The target is maltose phosphorylase from Enterobacteriaceae.

Target sequence, possibly a single domain: MTKPVMLTESTFCPQNLDKYASLMTTGNGYMGIRASHEEAYTRQTRGIYLAGLYHRAGKGELNELVNLPDVVGVEIVLNGENFSLLSGAIESWHRELDFATGELRRALVWQAPGGARFAIESRRFVSAEKLPLFAQEVAITPLDTDAAILISTGIDATITNHGRQHLDETQVRVFGQQILQGIYTTQDDHNDIAISSFCNIDGEAQRCFTAKERRLLQHTSVQAKAGQRVTLQKITWIEWTSERQVSRETWGRQLLRKLEACVKQGV

Starting nanobody, numbered sequentially along the chain: EVQLVESGGGLVQAGGSLRLSCVASGITSDIDYMAWYRQPPGNERDWVATILVDLKVYADSVKGRFTVSRDNAKNTLYLQMNSLEPEDTATYYCWDLRRRIWGQGTLVTVSS

In silico complex, binder last:
């Protein structure tokens, strides 16, 4: 630990899921993202917010920041077992937020209930250079045996504002068998939110997509040898507008091109 | 109210075949995220196969012999088991990965 300003979660404790999701929130002044884990947990609250974007659920209700569809979630199945911090055993653990770079990192060794061990590492940041850009990386290394790995990730619009659905799912699409895009509209003032996401996974064997039940997901399989590090890289471009000068279709394609430029240049 | 009911188990000789079914009832959407597990007598539950939409993955011990499939019109998950061996003897369970529910199990006994 040689960096000048770090926040560290030294020990994982399930009771602190929401505490650290708040404490380790990252942002760039345009976008703020709670530090929820890649995995979903009942006691964990997801949150992605854009500066200036509010919603009121009804007459007499408070004006609240819009909780966006989630893009942090990554579901991992390892030899048939769901990776979860609440099952199996955690043999090592490190989690830190670097305030100088805005990078949130997690590293652990997980022993699945079946006994096999996996190194699981992640990092994420909200770009200071390209304000709409969120970048995330997850790496999985089977430590003992070969592994069949299933990964599901995308855009999850089941998110609500405090239990009340606040967004219409206006348009969801998959472009070029690689890029997910959703356009969501606030129910009160009809603000449009566009989320465009690219996910690459090293060594993929198969890939497919689903668009149902307010979840737009990429599903990927990988056959990994023991010791083989499998890396997932996900980058997401998030914009909103109260007034469009072009159609939603044209606006969506403009944002798609912005994401594609980032993919080609790297982040 | 979602329930998973397995069937198709029974006694079979080594080298034989069986087809297991898992019918999901009380469901209003597709069964895209399903798995088979098995519990040999006196042992812990082992993973067998997972189907995730169109992706299929198998435990090494069953690759090439077992095939998982589903029929969303019938809300039914299948496990086709070929070239059965005595070590395949177990109670077989289906598992819904999204809803996190187990079926009741169906017993498969493979005699030598």
């Amino acid at each position: 630990m040689t960096k000048p300003v770090m926040l560290t979660e030294s020990t994982f404790c399930p009771q602190n899921l929401d505490k650290y999701a708040s404490l380790m929130t990252t942002g760039n002044g345009y976008m703020g993202i709670r530090a929820s884990h890649e995995e979903a947990y009942t006691r964990q609250t997801r949150g992605i917010y854009l500066a200036g974007l509010y919603h009121r659920a009804g007459k007499g209700e408070l004006n609240e920041l819009v909780n966006l569809p989630d893009v942090v979630g990554v579901e991992i199945v390892l030899n048939g077992e769901n990776f979860s911090l609440l099952s199996g055993a955690i043999e090592s653990w490190h989690r830190e937020l670097d305030f100088a770079t805005g990078e949130l990192r997690r590293a652990l060794v997980w022993q699945a209930p079946g006994g096999a061990r996996f190194a699981i590492e992640s990092r994420r940041f909200v770009s200071a250079e390209k304000l709409p850009l969120f970048a995330q990386e997850v790496a999985i290394t089977p430590l003992d045996t070969d592994a069949a790995i299933l990964i599901s990730t995308g855009i999850d619009a089941t998110i609500t504002n405090h239990g009340r659905q606040h967004l219409d799912e206006t348009q969801v699409r998959v472009f070029g068998q690689q890029i997910l895009q959703g356009i969501y509209t606030t129910q009160d003032d009809h603000n449009d939110i566009a989320i465009s996401s690219f996910c690459n996974i090293d060594g993929e064997a198969q890939r497919c997509f689903t668009a149902k039940e307010r979840r737009l997901l990429q599903h990927t399989s990988v056959q990994a040898k023991a010791g083989q590090r499998v890396t997932l890289q996900k980058i997401t471009w998030i914009e909103w507008t109260s007034e469009r000068q072009v159609s939603r279709e044209t606006w969506g394609r403009q944002l798609l091109r912005k994401l594609e430029a980032c993919v080609k240049q790297g982040v | 109210e979602v329930q998973l009911v397995e069937s198709g188990g029974g006694l079979v000789q080594a080298g034989g075949s069986l087809r297991l079914s898992c019918v999901a009832s009380g469901i209003t959407s597709d069964i895209d995220y399903m798995a088979w597990y098995r519990q040999p007598p006196g042992n812990e539950r082992d993973w067998v196969a997972t189907i995730l939409v169109d992706l299929k993955v198998y435990a090494d011990s069953v690759k090439g012999r077992f095939t998982v499939s589903r029929d969303n019109a019938k809300n039914t998950l299948y496990l086709q088991m070929n070239s059965l061996e005595p070590e395949d003897t177990a109670t077989y369970y289906c598992w819904d990965l999204r809803r996190r529910i187990w079926g009741q199990g169906t017993l498969v006994t493979v005699s030598s």

All structures and binding outcomes here are computer predictions rather than measurements.

Q: What does S29K, in the binder's CDR1, do to the starting design?

A: It is predicted to weaken binding greatly. Ser29 hydrogen-bonds to the target's Glu213, whereas the lysine variant has no reliable modelled pose. Lysine might seem a natural partner for glutamate, but it is much longer than serine, and the target's neighbouring Lys212 could repel it. The starting design remains the reference, the best design so far.

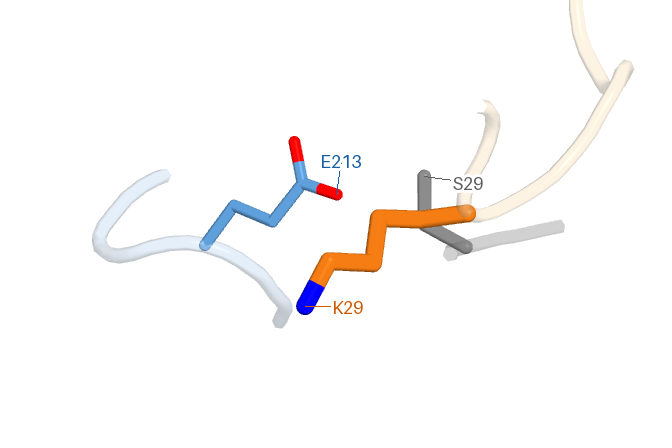
S29K near the target's Glu213, with the old side chain gray, the new one orange and target residues blue. Only one of the repeated predictions is pictured each time, with dashes for its possible hydrogen bonds; only those that persist from model to model count as bonds in the text.

Q: How does L97R, in CDR3, compare with the reference?

A: Predicted affinity is much higher. Leu97 rests against the target's Val77, while arginine forms a salt bridge with Glu75 and a hydrogen bond to Asn82. These polar partners probably suit its long, charged side chain well enough to outweigh a lost contact between the binder's Val53 and the target's His219. This variant becomes the reference.

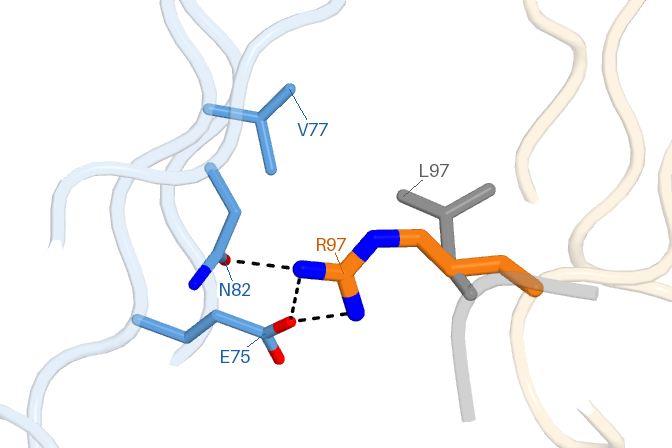
L97R with the target's Glu75, Val77 and Asn82.

Q: What happens with L52Y, in CDR2?

A: The variant is predicted to bind far more weakly. Tyrosine lies against the target's His219 just as leucine does, and the binder's Lys56 even gains a backbone hydrogen bond to the target's Gln206. The contacts do not explain the loss, though the rigid ring may fit poorly. Leu52 stays.

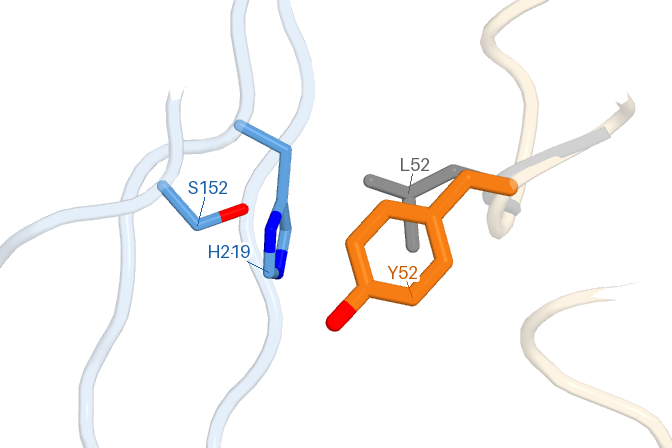
L52Y beside the target's Ser152 and His219.

Q: What is the effect of S29A/L52K/R97I, which spans all three CDRs?

A: Together these mutations are predicted to strengthen binding. In the reference, Ser29 no longer has a steady target contact, and alanine makes none either. Where Leu52 touches His219, lysine forms a salt bridge with the target's Glu75, hydrogen-bonds to Ser152 and lies along Val77 and Leu150. Ile97 gives up arginine's links to Glu75 and Asn82 and instead nestles against Val77, Gly80 and Asn82. The job of pairing with Glu75 thus passes from CDR3 to CDR2.

Elsewhere, the binder's Val53 regains His219 and its Thr50 hydrogen-bonds to the backbone of the target's Asn79. The binder's Asp30 loses its salt bridge to Lys212, and Tyr37 trades its hydrogen bond to the target's Gly80 for simple packing. No single mutation can take the credit, and all three enter the reference.

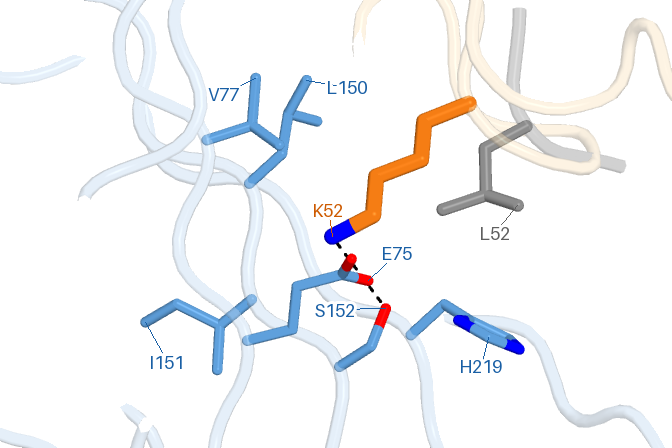
L52K among the target's Glu75, Val77, Leu150, Ile151, Ser152 and His219.

Q: How does D32Q/K56Q/Y58D, in CDR1 and CDR2, fare?

A: Predicted affinity is much lower, and the model cannot place the binder with confidence. In the reference, Asp32 forms a salt bridge with the target's Lys212, Lys56 bonds to Gln206 through its backbone, and Tyr58 only grazes Gln223. Losing the salt bridge may contribute, but the mutations cannot be judged separately. None is kept.

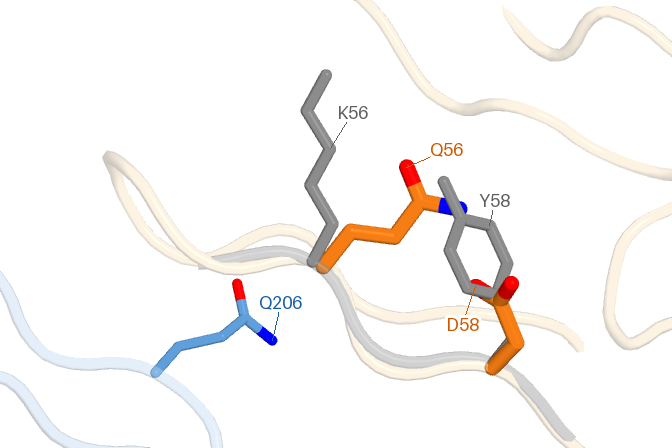
Y58D and K56Q, laid onto the reference pose, with the target's Gln206.

Q: What does Y33A, in CDR1, do?

A: It is predicted to be helpful. Tyr33 touches and hydrogen-bonds to the target's Glu75, while alanine has no lasting contact. The binder's Tyr37 recovers its hydrogen bond to the Gly80 backbone, but the other shifts look unfavorable. Asp32 loses Lys212 and sits near Glu75, Asp30 comes close to the target's equally negative Glu213, and Lys52 no longer rests on Val77 and Leu150.

The contacts alone do not account for the gain. Perhaps removing the ring relieves crowding around Glu75, which Lys52 also engages. Ala33 joins the reference.

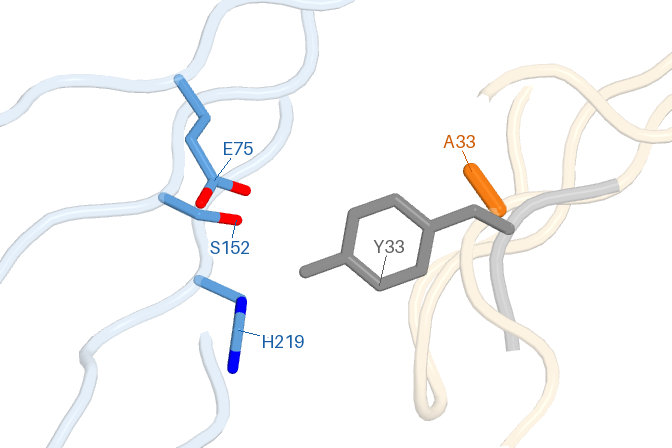
Y33A with the target's Glu75, Ser152 and His219.

Q: What comes of D54Y, in CDR2?

A: A large drop in affinity is predicted, with no dependable pose. Asp54 only brushes the target's Gln206 and Cys208, so little direct contact is at stake. It does sit between the closely packed Val53 and Leu55, and a bulky ring might disturb that turn or collide with the target. Asp54 stays.

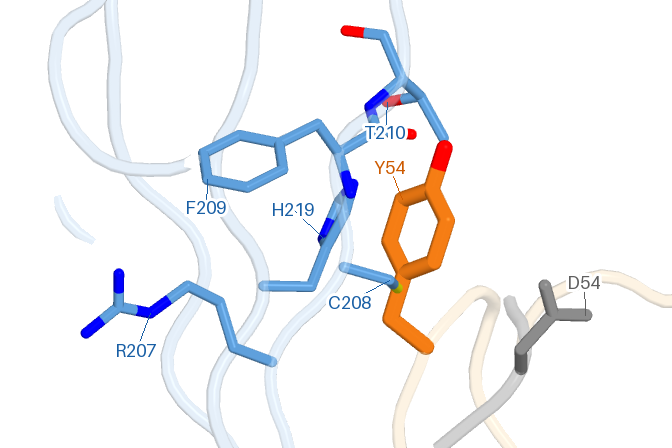
D54Y, laid onto the reference pose, near the target's Arg207, Cys208, Phe209, Thr210 and His219.

Q: How does V53L/L55S/I97Y, in CDR2 and CDR3, compare?

A: It is predicted to bind much more weakly, and its placement is uncertain. In the reference, Val53 covers the target's Cys208, Thr210 and His219. Leu55 lies across the target's strands, touching Leu150, Gln206 to Cys208 and His219 to Ser221, while Ile97 meets Val77 and Gly80 to Asn82. Small, polar serine would probably leave much of leucine's patch unfilled, although either larger substitution could also be responsible. The reference is unchanged.

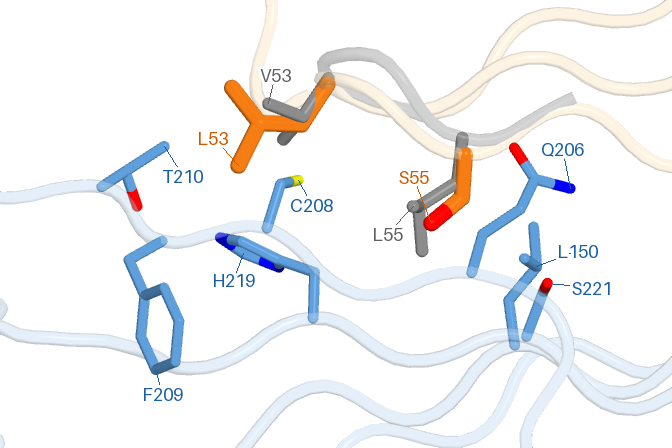
L55S and V53L, laid onto the reference pose, with the target's Leu150, Gln206, Cys208, Phe209, Thr210, His219 and Ser221.

Q: What happens with Y58F, in CDR2?

A: The mutation is predicted to be harmless, with no clear gain. Either ring makes only glancing contact with the target's Gln223, which suggests that the hydroxyl contributes little. The reference keeps Tyr58.

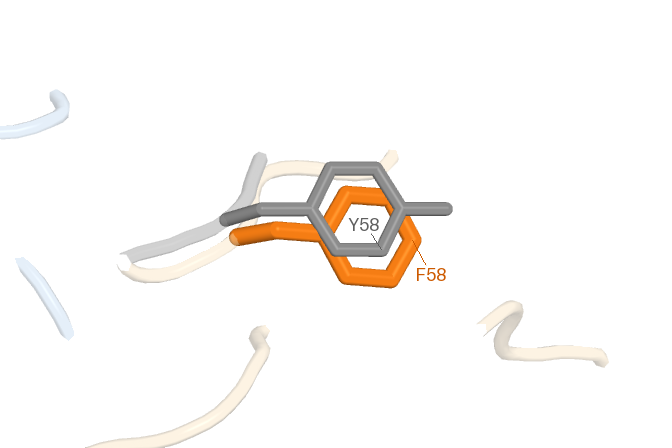
Y58F, with no target residue close enough to be drawn.

Q: What is the effect of R98K, in CDR3?

A: Predicted affinity is about the same. Arg98 pairs with the target's Glu213 in the starting design but has no steady partner in the reference. Lysine comes near the target's Arg215, a meeting of like charges that seems to cost little. Arg98 stays.

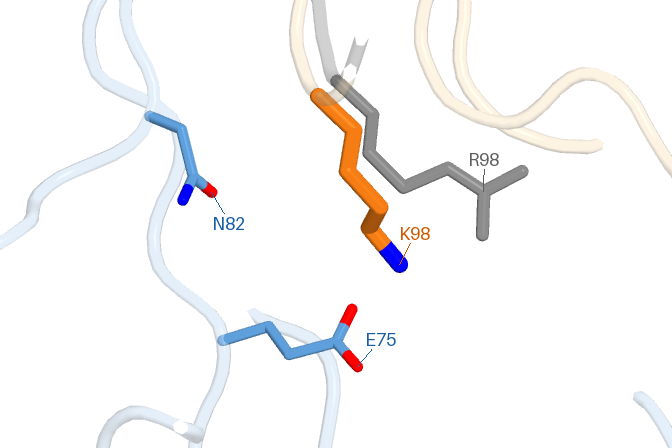
R98K with the target's Glu75 and Asn82.

Q: How does K52G, in CDR2, fare?

A: It is predicted to be very harmful, and no trustworthy pose emerges. Glycine cannot supply lysine's salt bridge to the target's Glu75 or its hydrogen bond to Ser152. Unlike the earlier leucine, it also offers nothing for packing, so it may leave a gap and loosen the loop. Lys52 is retained.

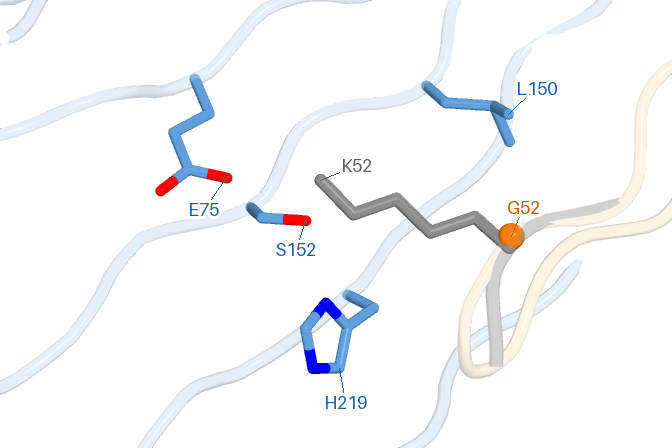
K52G, laid onto the reference pose, with the target's Glu75, Leu150, Ser152 and His219.

Q: What does L55Y/K56R/I97L, in CDR2 and CDR3, do?

A: The combination is predicted to weaken binding sharply, leaving the pose unresolved. It alters Leu55 on the target's strands, Lys56 beside Gln206, and Ile97 against Val77 and the adjoining loop. Arginine could keep a backbone hydrogen bond, and Leu97 is compatible with a pose in the starting design, so tyrosine's bulk at 55 is a plausible but unproven cause. None is adopted.

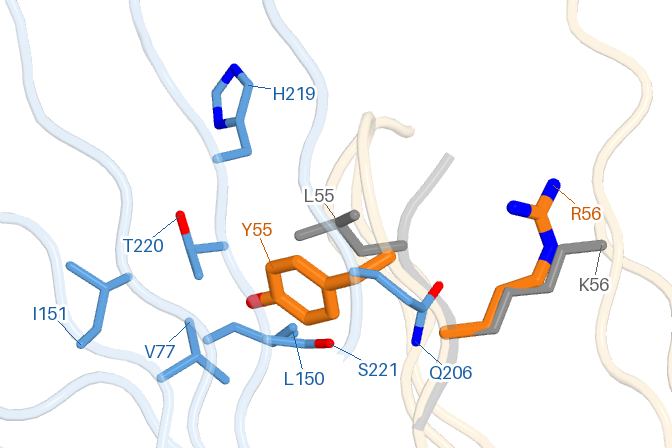
L55Y and K56R, laid onto the reference pose, with the target's Val77, Leu150, Ile151, Gln206, His219, Thr220 and Ser221.

Q: What comes of R98E, in CDR3?

A: Predicted binding hardly changes. Arginine has no stable contact, and glutamate just skims the target's Asn82. With both positive and negative side chains tolerated, charge here appears to matter little. The reference again keeps Arg98.

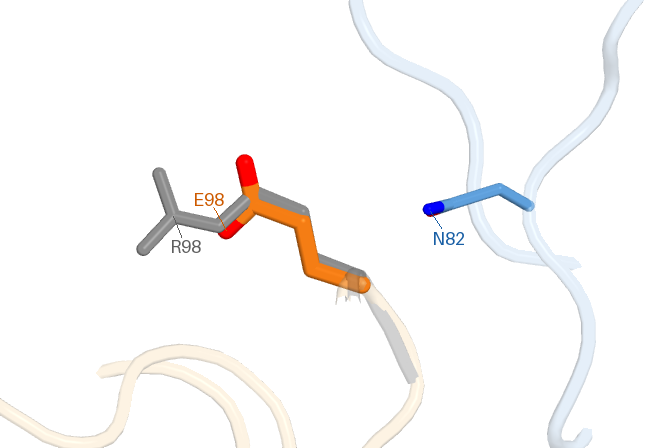
R98E beside the target's Asn82.

Q: How does D30P/V53I/V57W, in CDR1 and CDR2, compare?

A: Predicted affinity is far lower, and the model finds no convincing pose. In the reference, Asp30 again pairs with the target's Lys212, despite lying near Glu213. Val53 sits on Cys208, Thr210 and His219, and Val57 on Ala148 and Leu150. Proline removes the charge and restricts the backbone, while isoleucine and especially tryptophan may overfill their sites. Any of these could be the cause, and the reference stands.

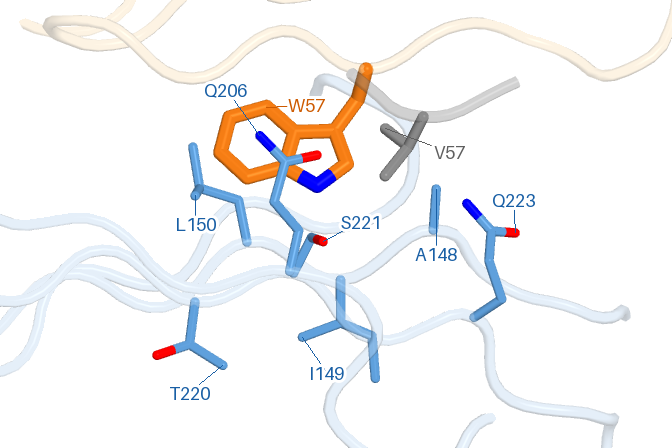
V57W, laid onto the reference pose, with the target's Ala148, Ile149, Leu150, Gln206, Thr220, Ser221 and Gln223.

The best design overall carries S29A/Y33A/L52K/L97I. It has a confidently modelled interface and is predicted to bind much more tightly than the starting nanobody.

Final sequence: EVQLVESGGGLVQAGGSLRLSCVASGITADIDAMAWYRQPPGNERDWVATIKVDLKVYADSVKGRFTVSRDNAKNTLYLQMNSLEPEDTATYYCWDIRRRIWGQGTLVTVSS

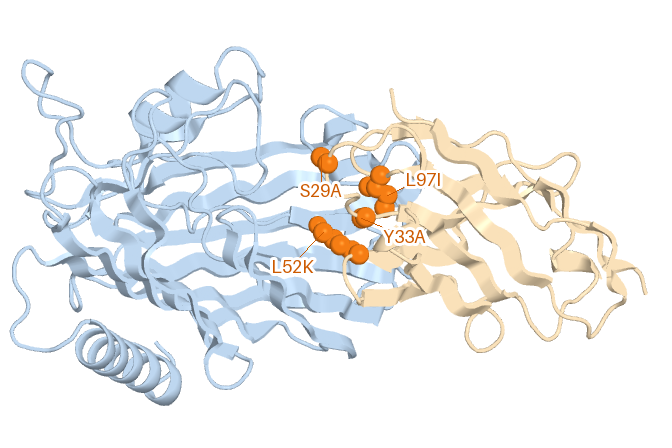
The final complex, with the target pale blue, the binder pale orange and side chains that differ from the start as orange spheres.

The predictions favor a binder that covers the target's strands with modestly sized aliphatic side chains: Val53 on Cys208, Thr210 and His219, Leu55 between Leu150 and the Gln206 and Ser221 strands, and Val57 on Ala148 and Leu150. Every variant altering these residues fares much worse, though each carries other mutations too. The target's loop from Asn79 to Asn82 is held by the binder's Ile97 and Trp47, by hydrogen bonds from Tyr37, Thr50 and Trp95 to its backbone, and by a salt bridge from Arg100 to Glu81.

The favored designs also give the target's Glu75 a positive partner, Arg97 or, in the best design, Lys52, which comes with a small alanine at 33. Asp30 supplies a negative partner for the target's Lys212. Binder position 98 tolerates either charge, and 58 accepts phenylalanine. In the backgrounds tried, the predictions argue against lysine at 29, tyrosine at 52 or 54, and glycine at 52.